A histidine in a surface loop of the target, a HIT domain-containing protein, lies against several side chains of a nanobody, offering them a ring to lean on and partners for hydrogen bonds. All structures and binding outcomes described here come from computation, not from measurement. Residues are numbered sequentially along each chain, not by an antibody scheme.

Target: MQAYEVFRDNVSMAFLDSKPLFYGHTLLIPLAHYETLCDLPNELVQPIFANAKKLALAVKVAMSSDGILVLINNKVSQSVPHLHIHIIPRRFKDGLRGFLWPRKEYKTRDEVLSVQKAIREAFEKLGLW

Starting nanobody: QVQLQESGGGLVQAGGSLRLSCAASGTISSNYIMGWYRQAPGKQREWVAGITDRGITTYADFVKGRFTISRDNAKNTVFLQMNSLKPEDTAVYYCNRIDFGGFFEAVPWGKGTQVTVSS

Structure prediction before any mutation:
């Protein structure tokens, strides 16, 4: 079975999702194998995300959509262990509402500050500054 | 449907080498991505290395040149040469194959092959 490819360059390609959330749902993948966004080398980040922007524009025009959802699942809910960026056309009232974001609340300001501090400390521990 | 068989694991002293094999059988597509992954007890499966149908190889940062992925397309087999093994490389090693086509689907995970590196 052949992919329905819509785009290719020297670093990535894009093709239609075979089980689309909405018609025009497209996947963008690196040509080289990396499992998640965290595995993607820095030199590939810019060109692949530039291609995600091109696809978002093209899919929006082609499907006459109101908006675009760009989504990456990394490990959790990632059934195919190769980095793929979903480009999904959206319309107002298309039915995809809060089902993606079951909300939680912080109970206190101290809980928020603790999480903020933990994330800031991780930047230091991993040398990401 | 594609079936994968991992082999080549075993017990080895630190600093030693092993060569893992992943043989694919069944309905084999010429458009594919294959990868090696590992899972140590109590940890999540983590990506180790990948190779594409065009021969492009990739490695996780922790590999640091110690492992080499390669293939023999005539035998539908992918290899992982592991050199300079360390105790932290102890894990069950799995291969996976993604057929590159209209479905973009991975095969089910197999049983893997155990690698144990003694200090």
């Amino acid at each position: 079975m052949q992919a329905y490819e819509v785009f290719r360059d020297n670093v990535s390609m894009a093709f239609l999702d075979s089980k689309p959330l909405f018609y025009g749902h497209t996947l963008l993948i690196p040509l080289a194998h990396y499992e998640t966004l965290c595995d993607l080398p820095n030199e590939l980040v810019q060109p692949i995300f530039a291609n995600a922007k091109k696809l978002a524009l093209a899919v929006k025009v082609a499907m006459s959509s109101d908006g675009i959802l760009v989504l990456i699942n990394n490990k959790v809910s990632q059934s195919v262990p190769h980095l793929h960026i979903h480009i999904i056309p959206r319309r107002f009232k298309d039915g995809l509402r809060g089902f993606l974001w079951p909300r939680k609340e912080y109970k206190t300001r101290d809980e928020v500050l603790s999480v903020q501090k933990a994330i800031r400390e991780a930047f230091e521990k991993l040398g990401l500054w | 449907q594609v079936q994968l068989q991992e082999s080549g694991g075993g017990l080895v002293q630190a600093g030693g080498s092993l060569r893992l094999s992943c043989a694919a059988s069944g309905t084999i597509s010429s458009n594919y991505i294959m990868g090696w992954y590992r899972q140590a007890p109590g940890k999540q499966r983590e990506w180790v290395a990948g190779i594409t149908d065009r021969g492009i190889t990739t490695y996780a940062d922790f590999v640091k040149g110690r492992f080499t992925i390669s293939r023999d397309n005539a035998k539908n087999t992918v290899f992982l040469q592991m050199n300079s093994l360390k105790p932290e490389d102890t894990a069950v090693y799995y291969c996976n194959r993604i057929d590159f086509g209209g479905f973009f689907e991975a095969v089910p995970w197999g049983k893997g092959t155990q690698v144990t590196v003694s200090s």

That histidine is target His33, and the binder's Ile33, Tyr37, Trp47 and Thr58 gather around it. Nearby, Phe104 of the binder's CDR3 loop occupies a largely nonpolar patch formed by target Phe15, Leu27, Ile29, Val80, His82 and His84, while binder Phe103 lies against target Met1 and Ser18. Each candidate carries two replacements in the binder and is compared with the working design, the best so far.

In Gly35Leu/Phe100Glu, the CDR1 glycine originally grazes target His33, and the CDR3 phenylalanine rests on target Ile29. This variant probably binds far less strongly. No reliable pose emerges. Leucine may crowd the histidine, or glutamate may put a charge against a hydrocarbon surface.

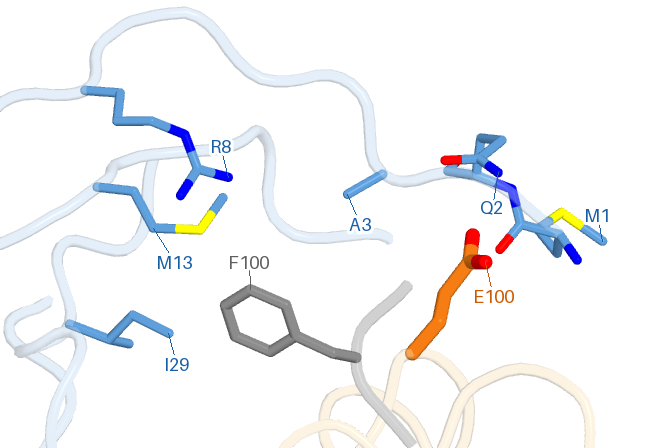
Phe100Glu overlaid on the earlier pose near target Met13 and Ile29, with the old side chain gray, the new one orange and target residues blue. Only one of the repeated predictions is pictured each time, with dashes for its possible hydrogen bonds; the discussion ignores those that don't recur across predictions.

Ile98Leu/Gly101Tyr alters two CDR3 residues: an isoleucine lying against target Val80, Pro81 and His82, and a glycine skimming target Met1 and Gln2. In short, binding is likely much worse. The model cannot place the binder with confidence. Leucine branches differently from isoleucine, and tyrosine adds bulk to a flexible spot, so either could disturb the loop.

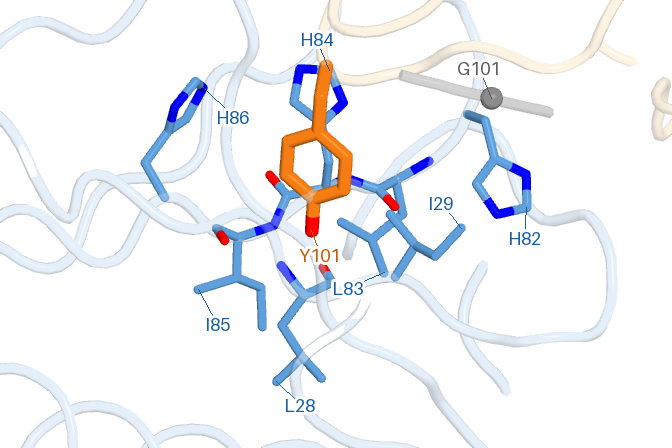
Gly101Tyr overlaid on the earlier pose, with target Ile29, His82 and His84.

Arg54Tyr/Gly101Arg replaces the same glycine and a CDR2 arginine that sits near the like charge of target Arg8. After these replacements, predicted affinity is far lower. Tyr54 leans on target Arg8, and Arg101 on target Met1, Gln2 and Ala3, but the binder shifts and its Tyr37 loses a hydrogen bond to target His33. Relieving the repulsion apparently does not repay that displacement.

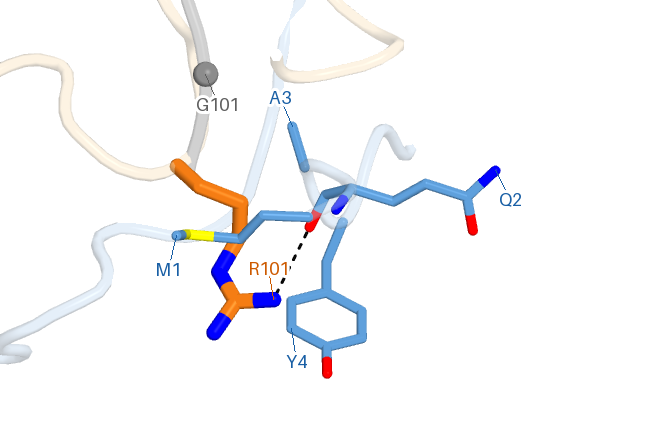
Gly101Arg beside target Met1, Gln2, Ala3 and Tyr4.

Ile33His/Thr58Asp approaches the central histidine from two sides. Binder Ile33 touches target His33 and His82, while Thr58 in CDR2 hydrogen-bonds to the backbone of target His33 and rests against that residue and Tyr34. The pair is expected to leave the nanobody a much weaker binder. No dependable pose results, perhaps because both new side chains are more polar and costlier to bury.

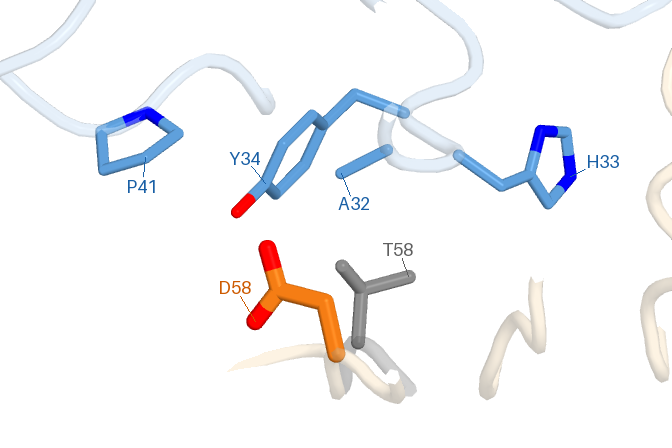
Thr58Asp overlaid on the earlier pose, with target Ala32, His33 and Tyr34.

Ile98Pro/Gly102Trp replaces the isoleucine on target Val80 to His82 and a CDR3 glycine that brushes the target's first three residues. Incorporating both is predicted to reduce affinity sharply. The binder's placement becomes uncertain. Proline restricts the backbone and tryptophan demands room, and either might misshape CDR3.

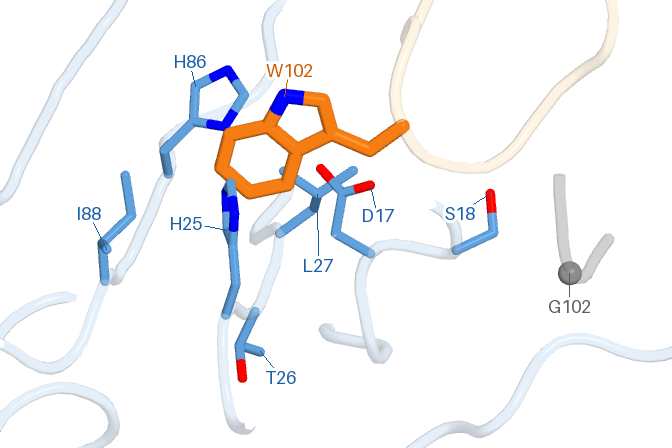
Gly102Trp overlaid on the earlier pose, with target Asp17, Ser18 and Leu27.

Gly102Arg/Phe104Leu changes that glycine along with the phenylalanine in the nonpolar patch. Relative to the working design, the pair makes a better predicted binder, and it is carried forward. Arg102 only grazes target Met1, Leu104 lies against target Asp17 and Leu27, and binder Thr52 slips away from target Ala32. The patch stays filled, because binder Phe103 now meets target Phe15, Ile29, Val80, His82 and His84. The gain may come from this rearrangement, with a ring in the middle and a leucine at the rim, though neither replacement can claim it alone.

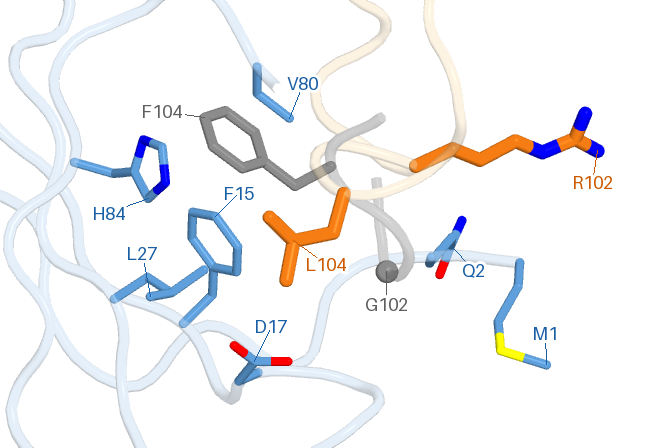
Phe104Leu and Gly102Arg, with target Met1, Phe15, Asp17, Leu27 and Val80.

Phe103Gly/Leu104Met replaces both that central ring and the leucine beside target Asp17 and Leu27. The variant probably binds much less strongly. No trustworthy pose is found. Glycine has no side chain to fill the patch, and a flexible methionine next door may be a poor substitute.

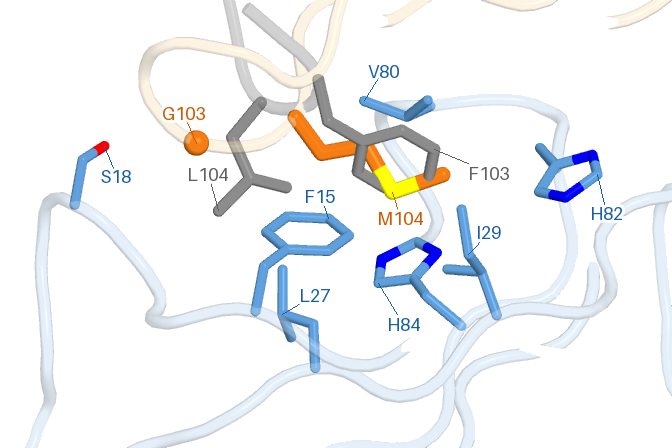
Leu104Met and Phe103Gly, with target Phe15, Leu27, Ile29 and Val80.

In Gly35Gln/Thr52Val, the glycine sits just against target His33, and the CDR2 threonine lightly touches target Leu31 to His33. The likely result is far worse binding. The model settles on no pose. Glutamine, like leucine before it, may be too large for position 35, while valine removes a hydroxyl near the target's backbone.

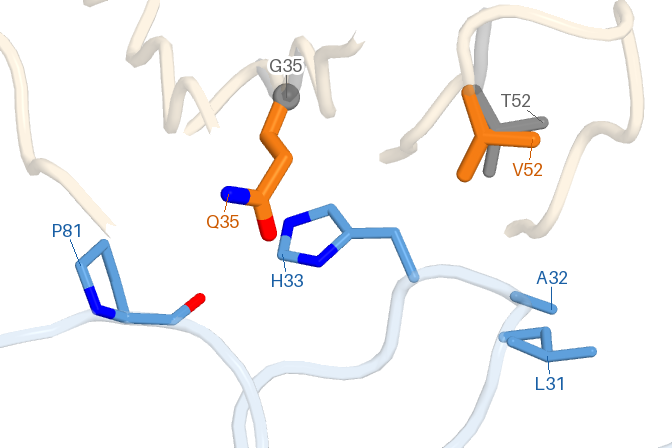
Thr52Val and Gly35Gln overlaid on the earlier pose, with target Leu31, Ala32, His33 and Pro81.

Gly101Lys/Phe103Arg exchanges the glycine near the target's N-terminus and the ring in the nonpolar patch. Afterward, computed affinity is much lower. Lys101 forms a backbone-to-backbone hydrogen bond with target Ala3, but Arg103 lies outside the patch, against the like charge of target Lys19. Lost nonpolar burial and added repulsion plausibly outweigh one new bond.

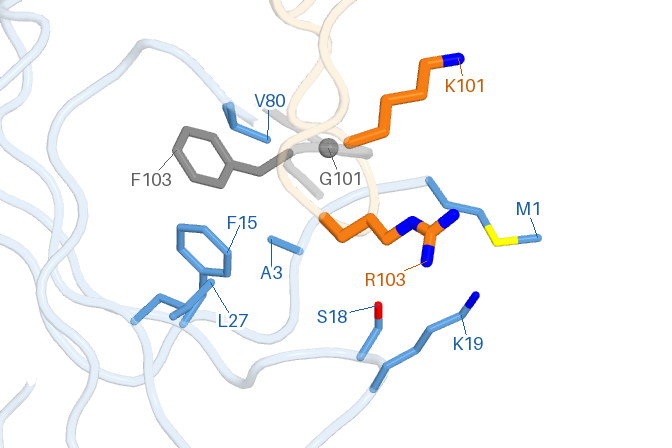
Phe103Arg and Gly101Lys, with target Ala3, Phe15 and Lys19.

Ile33His/Phe103Met replaces the isoleucine touching target His33 and His82, and again the ring in the patch. These replacements leave a far weaker binder in the model. No pose is convincing. Methionine is nonpolar but lacks a flat, rigid face, although the new histidine, also part of an earlier setback, could equally be responsible.

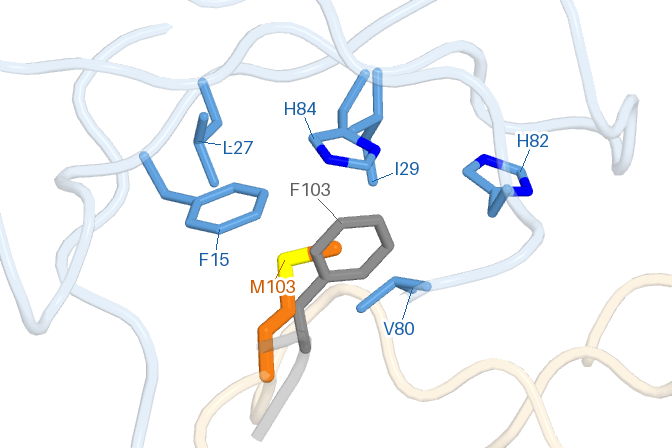
Phe103Met overlaid on the earlier pose, with target Phe15, Ile29, Val80 and His84.

Thr58Ala/Arg102Asp replaces the threonine bonded to the backbone of target His33 and the arginine grazing target Met1. Incorporating them is expected to cut affinity steeply. The complex has no reliable arrangement. Alanine cannot make the side-chain hydrogen bond, and the charge reversal might also unsettle CDR3.

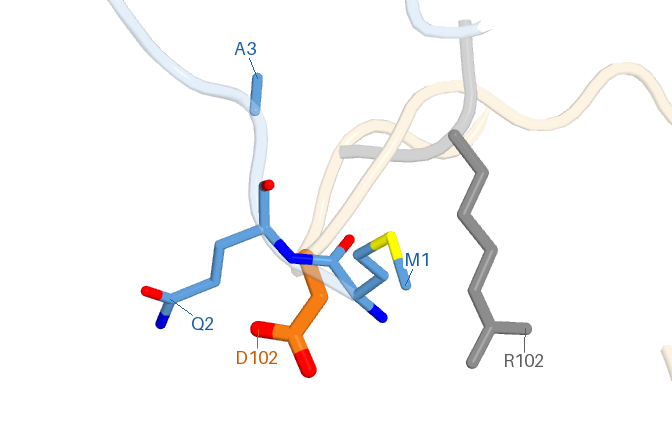
Arg102Asp overlaid on the earlier pose, with target Met1, Gln2 and Ala3.

Ile56Tyr/Leu104Phe changes a CDR2 isoleucine in faint contact with target Ala32 and the leucine at the rim of the patch. Against the working design, this makes a far poorer predicted binder. Tyr56 finds no lasting contact, and Phe104 returns to the middle of the patch. The binder shifts, its Ile33 leaving target His33 and His82 and its Tyr37 losing the bond to His33. Two adjacent phenylalanines may compete for one site.

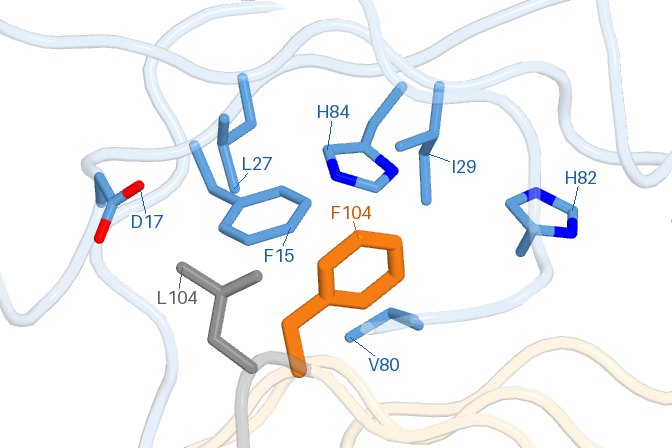
Leu104Phe, with target Phe15, Asp17, Leu27, Ile29 and Val80.

Ile98Leu/Phe103Gly replaces the isoleucine, now resting on target Val80 and Pro81, and the central ring. This variant probably binds far more weakly. Leu98 touches target His82 instead, Gly103 makes a backbone hydrogen bond to target Ser18, and the pose moves, drawing binder Ile33 off both target histidines. The new bond seems a poor trade for a buried ring.

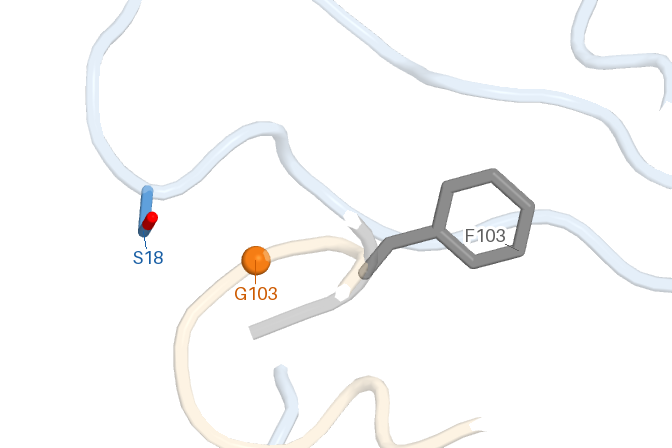
Phe103Gly beside target Ser18, with the old binder overlaid on the new pose.

In Ile33Lys/Phe100Tyr, the isoleucine lies against target His33 and His82, and the phenylalanine against target Ile29. Put briefly, much worse binding is likely. The model offers no credible pose. Each replacement brings a polar group to a contact made by pure hydrocarbon, which may explain the loss.

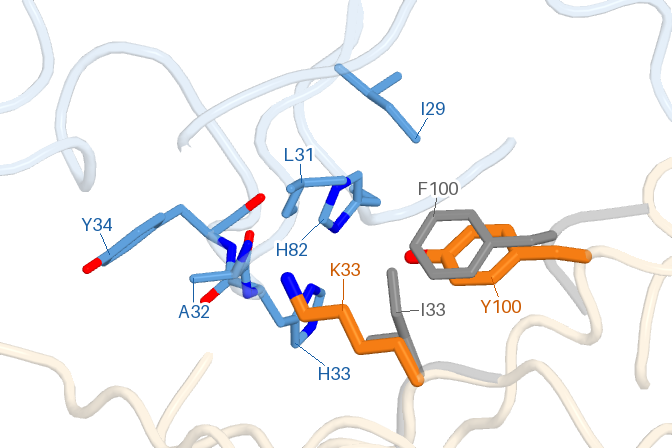
Ile33Lys and Phe100Tyr overlaid on the earlier pose, with target Ile29, His33 and His82.

Thr52Asn/Gly101Ala changes two residues in only glancing contact, the threonine with target Leu31 to His33 and the glycine with target Met1 to Ala3. After these replacements, predicted affinity is higher, and both join the working design. Asn52 hydrogen-bonds to the backbone of target Leu31, Ala101 rests on target Gln2, and binder Phe100 gains contact with target Met13. The amide seems to supply a bond that valine could not, and a methyl group may fit where tyrosine, arginine and lysine are too large. Their separate contributions are unknown.

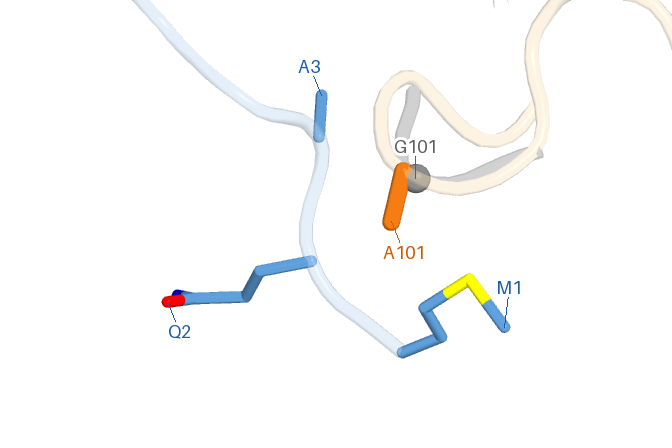
Gly101Ala beside target Met1, Gln2 and Ala3.

Thr57Ile/Leu104Phe replaces a CDR2 threonine with no stable target contact and the leucine on target Asp17 and Leu27. The pair leaves the nanobody a weaker predicted binder. Ile57 likewise stays clear of the target, while Phe104 keeps the leucine's partners and adds target Val80 and His84. The contacts alone do not explain the decline, though the larger ring may encroach on binder Phe103.

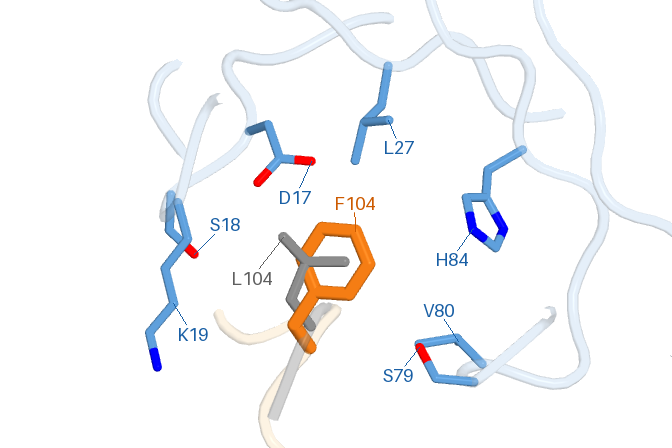
Leu104Phe, with target Asp17, Leu27, Val80 and His84.

Gly50Pro/Thr58Asn alters a CDR2 glycine skimming target His33 and the threonine bonded to that histidine's backbone. Incorporating the two is predicted to reduce affinity greatly. Pro50 presses on target His33, and Asn58 keeps the backbone bond and the contact with target Tyr34. However, binder Trp47 loses target His33, Tyr37 loses its packing against target Pro81, and Arg45 loses its bond to target Lys75. Proline may wedge the framework away despite new contacts elsewhere.

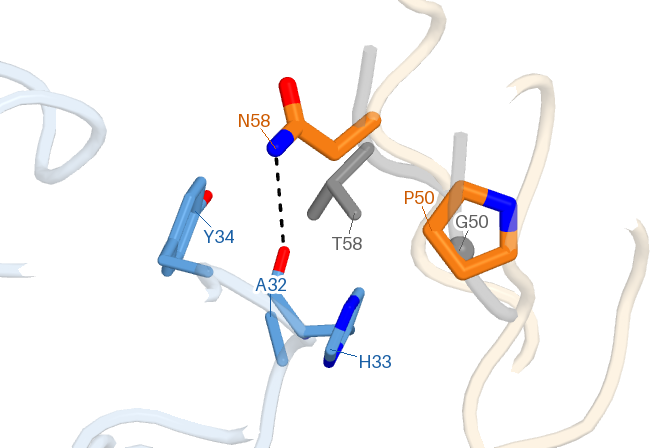
Thr58Asn and Gly50Pro, with target Ala32, His33 and Tyr34.

The best design overall is Thr52Asn/Gly101Ala/Gly102Arg/Phe104Leu, which has a confidently modelled interface and is predicted to bind better than the starting nanobody.

Final nanobody: QVQLQESGGGLVQAGGSLRLSCAASGTISSNYIMGWYRQAPGKQREWVAGINDRGITTYADFVKGRFTISRDNAKNTVFLQMNSLKPEDTAVYYCNRIDFARFLEAVPWGKGTQVTVSS

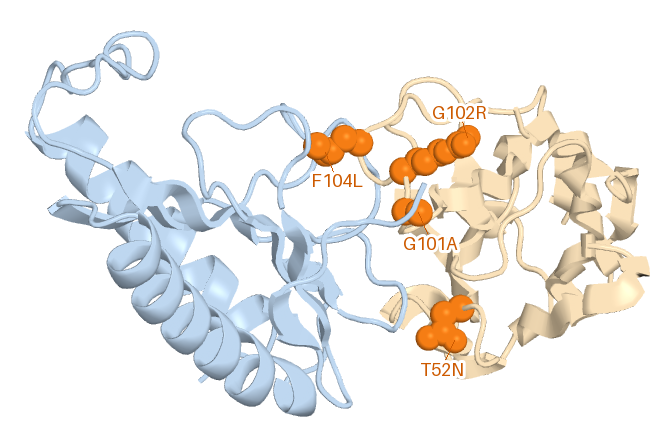
The whole final complex, with the target pale blue, the binder pale orange and side chains that differ from the start as orange spheres.

The predictions favor a binder that holds two areas of this target together, although paired replacements make each preference an inference. Around target His33, they favor nonpolar Ile33, small glycines at 35 and 50, and Thr58 and Asn52 to hydrogen-bond with the target's backbone. The framework completes this grip, with Tyr37 bonded to target His33 and Pro81, Trp47 against target His33 to Glu35 and Asp39, Arg45 bonded to target Lys75, and Trp109 on target Pro81.

At the patch around target Phe15, Leu27 and Val80, they favor one aromatic ring, binder Phe103, with the smaller Leu104 at its rim. Binder Ile98 and Phe100 supply flanking hydrocarbon contacts, Ala101 suits the space by target Gln2, and Arg102 is accommodated with little contact. They disfavor losing the ring at 103, restoring a second at 104, polar groups at 33 or 100, bulk at 35 or 101, proline at 50 or 98, and new contacts gained at the cost of those around target His33.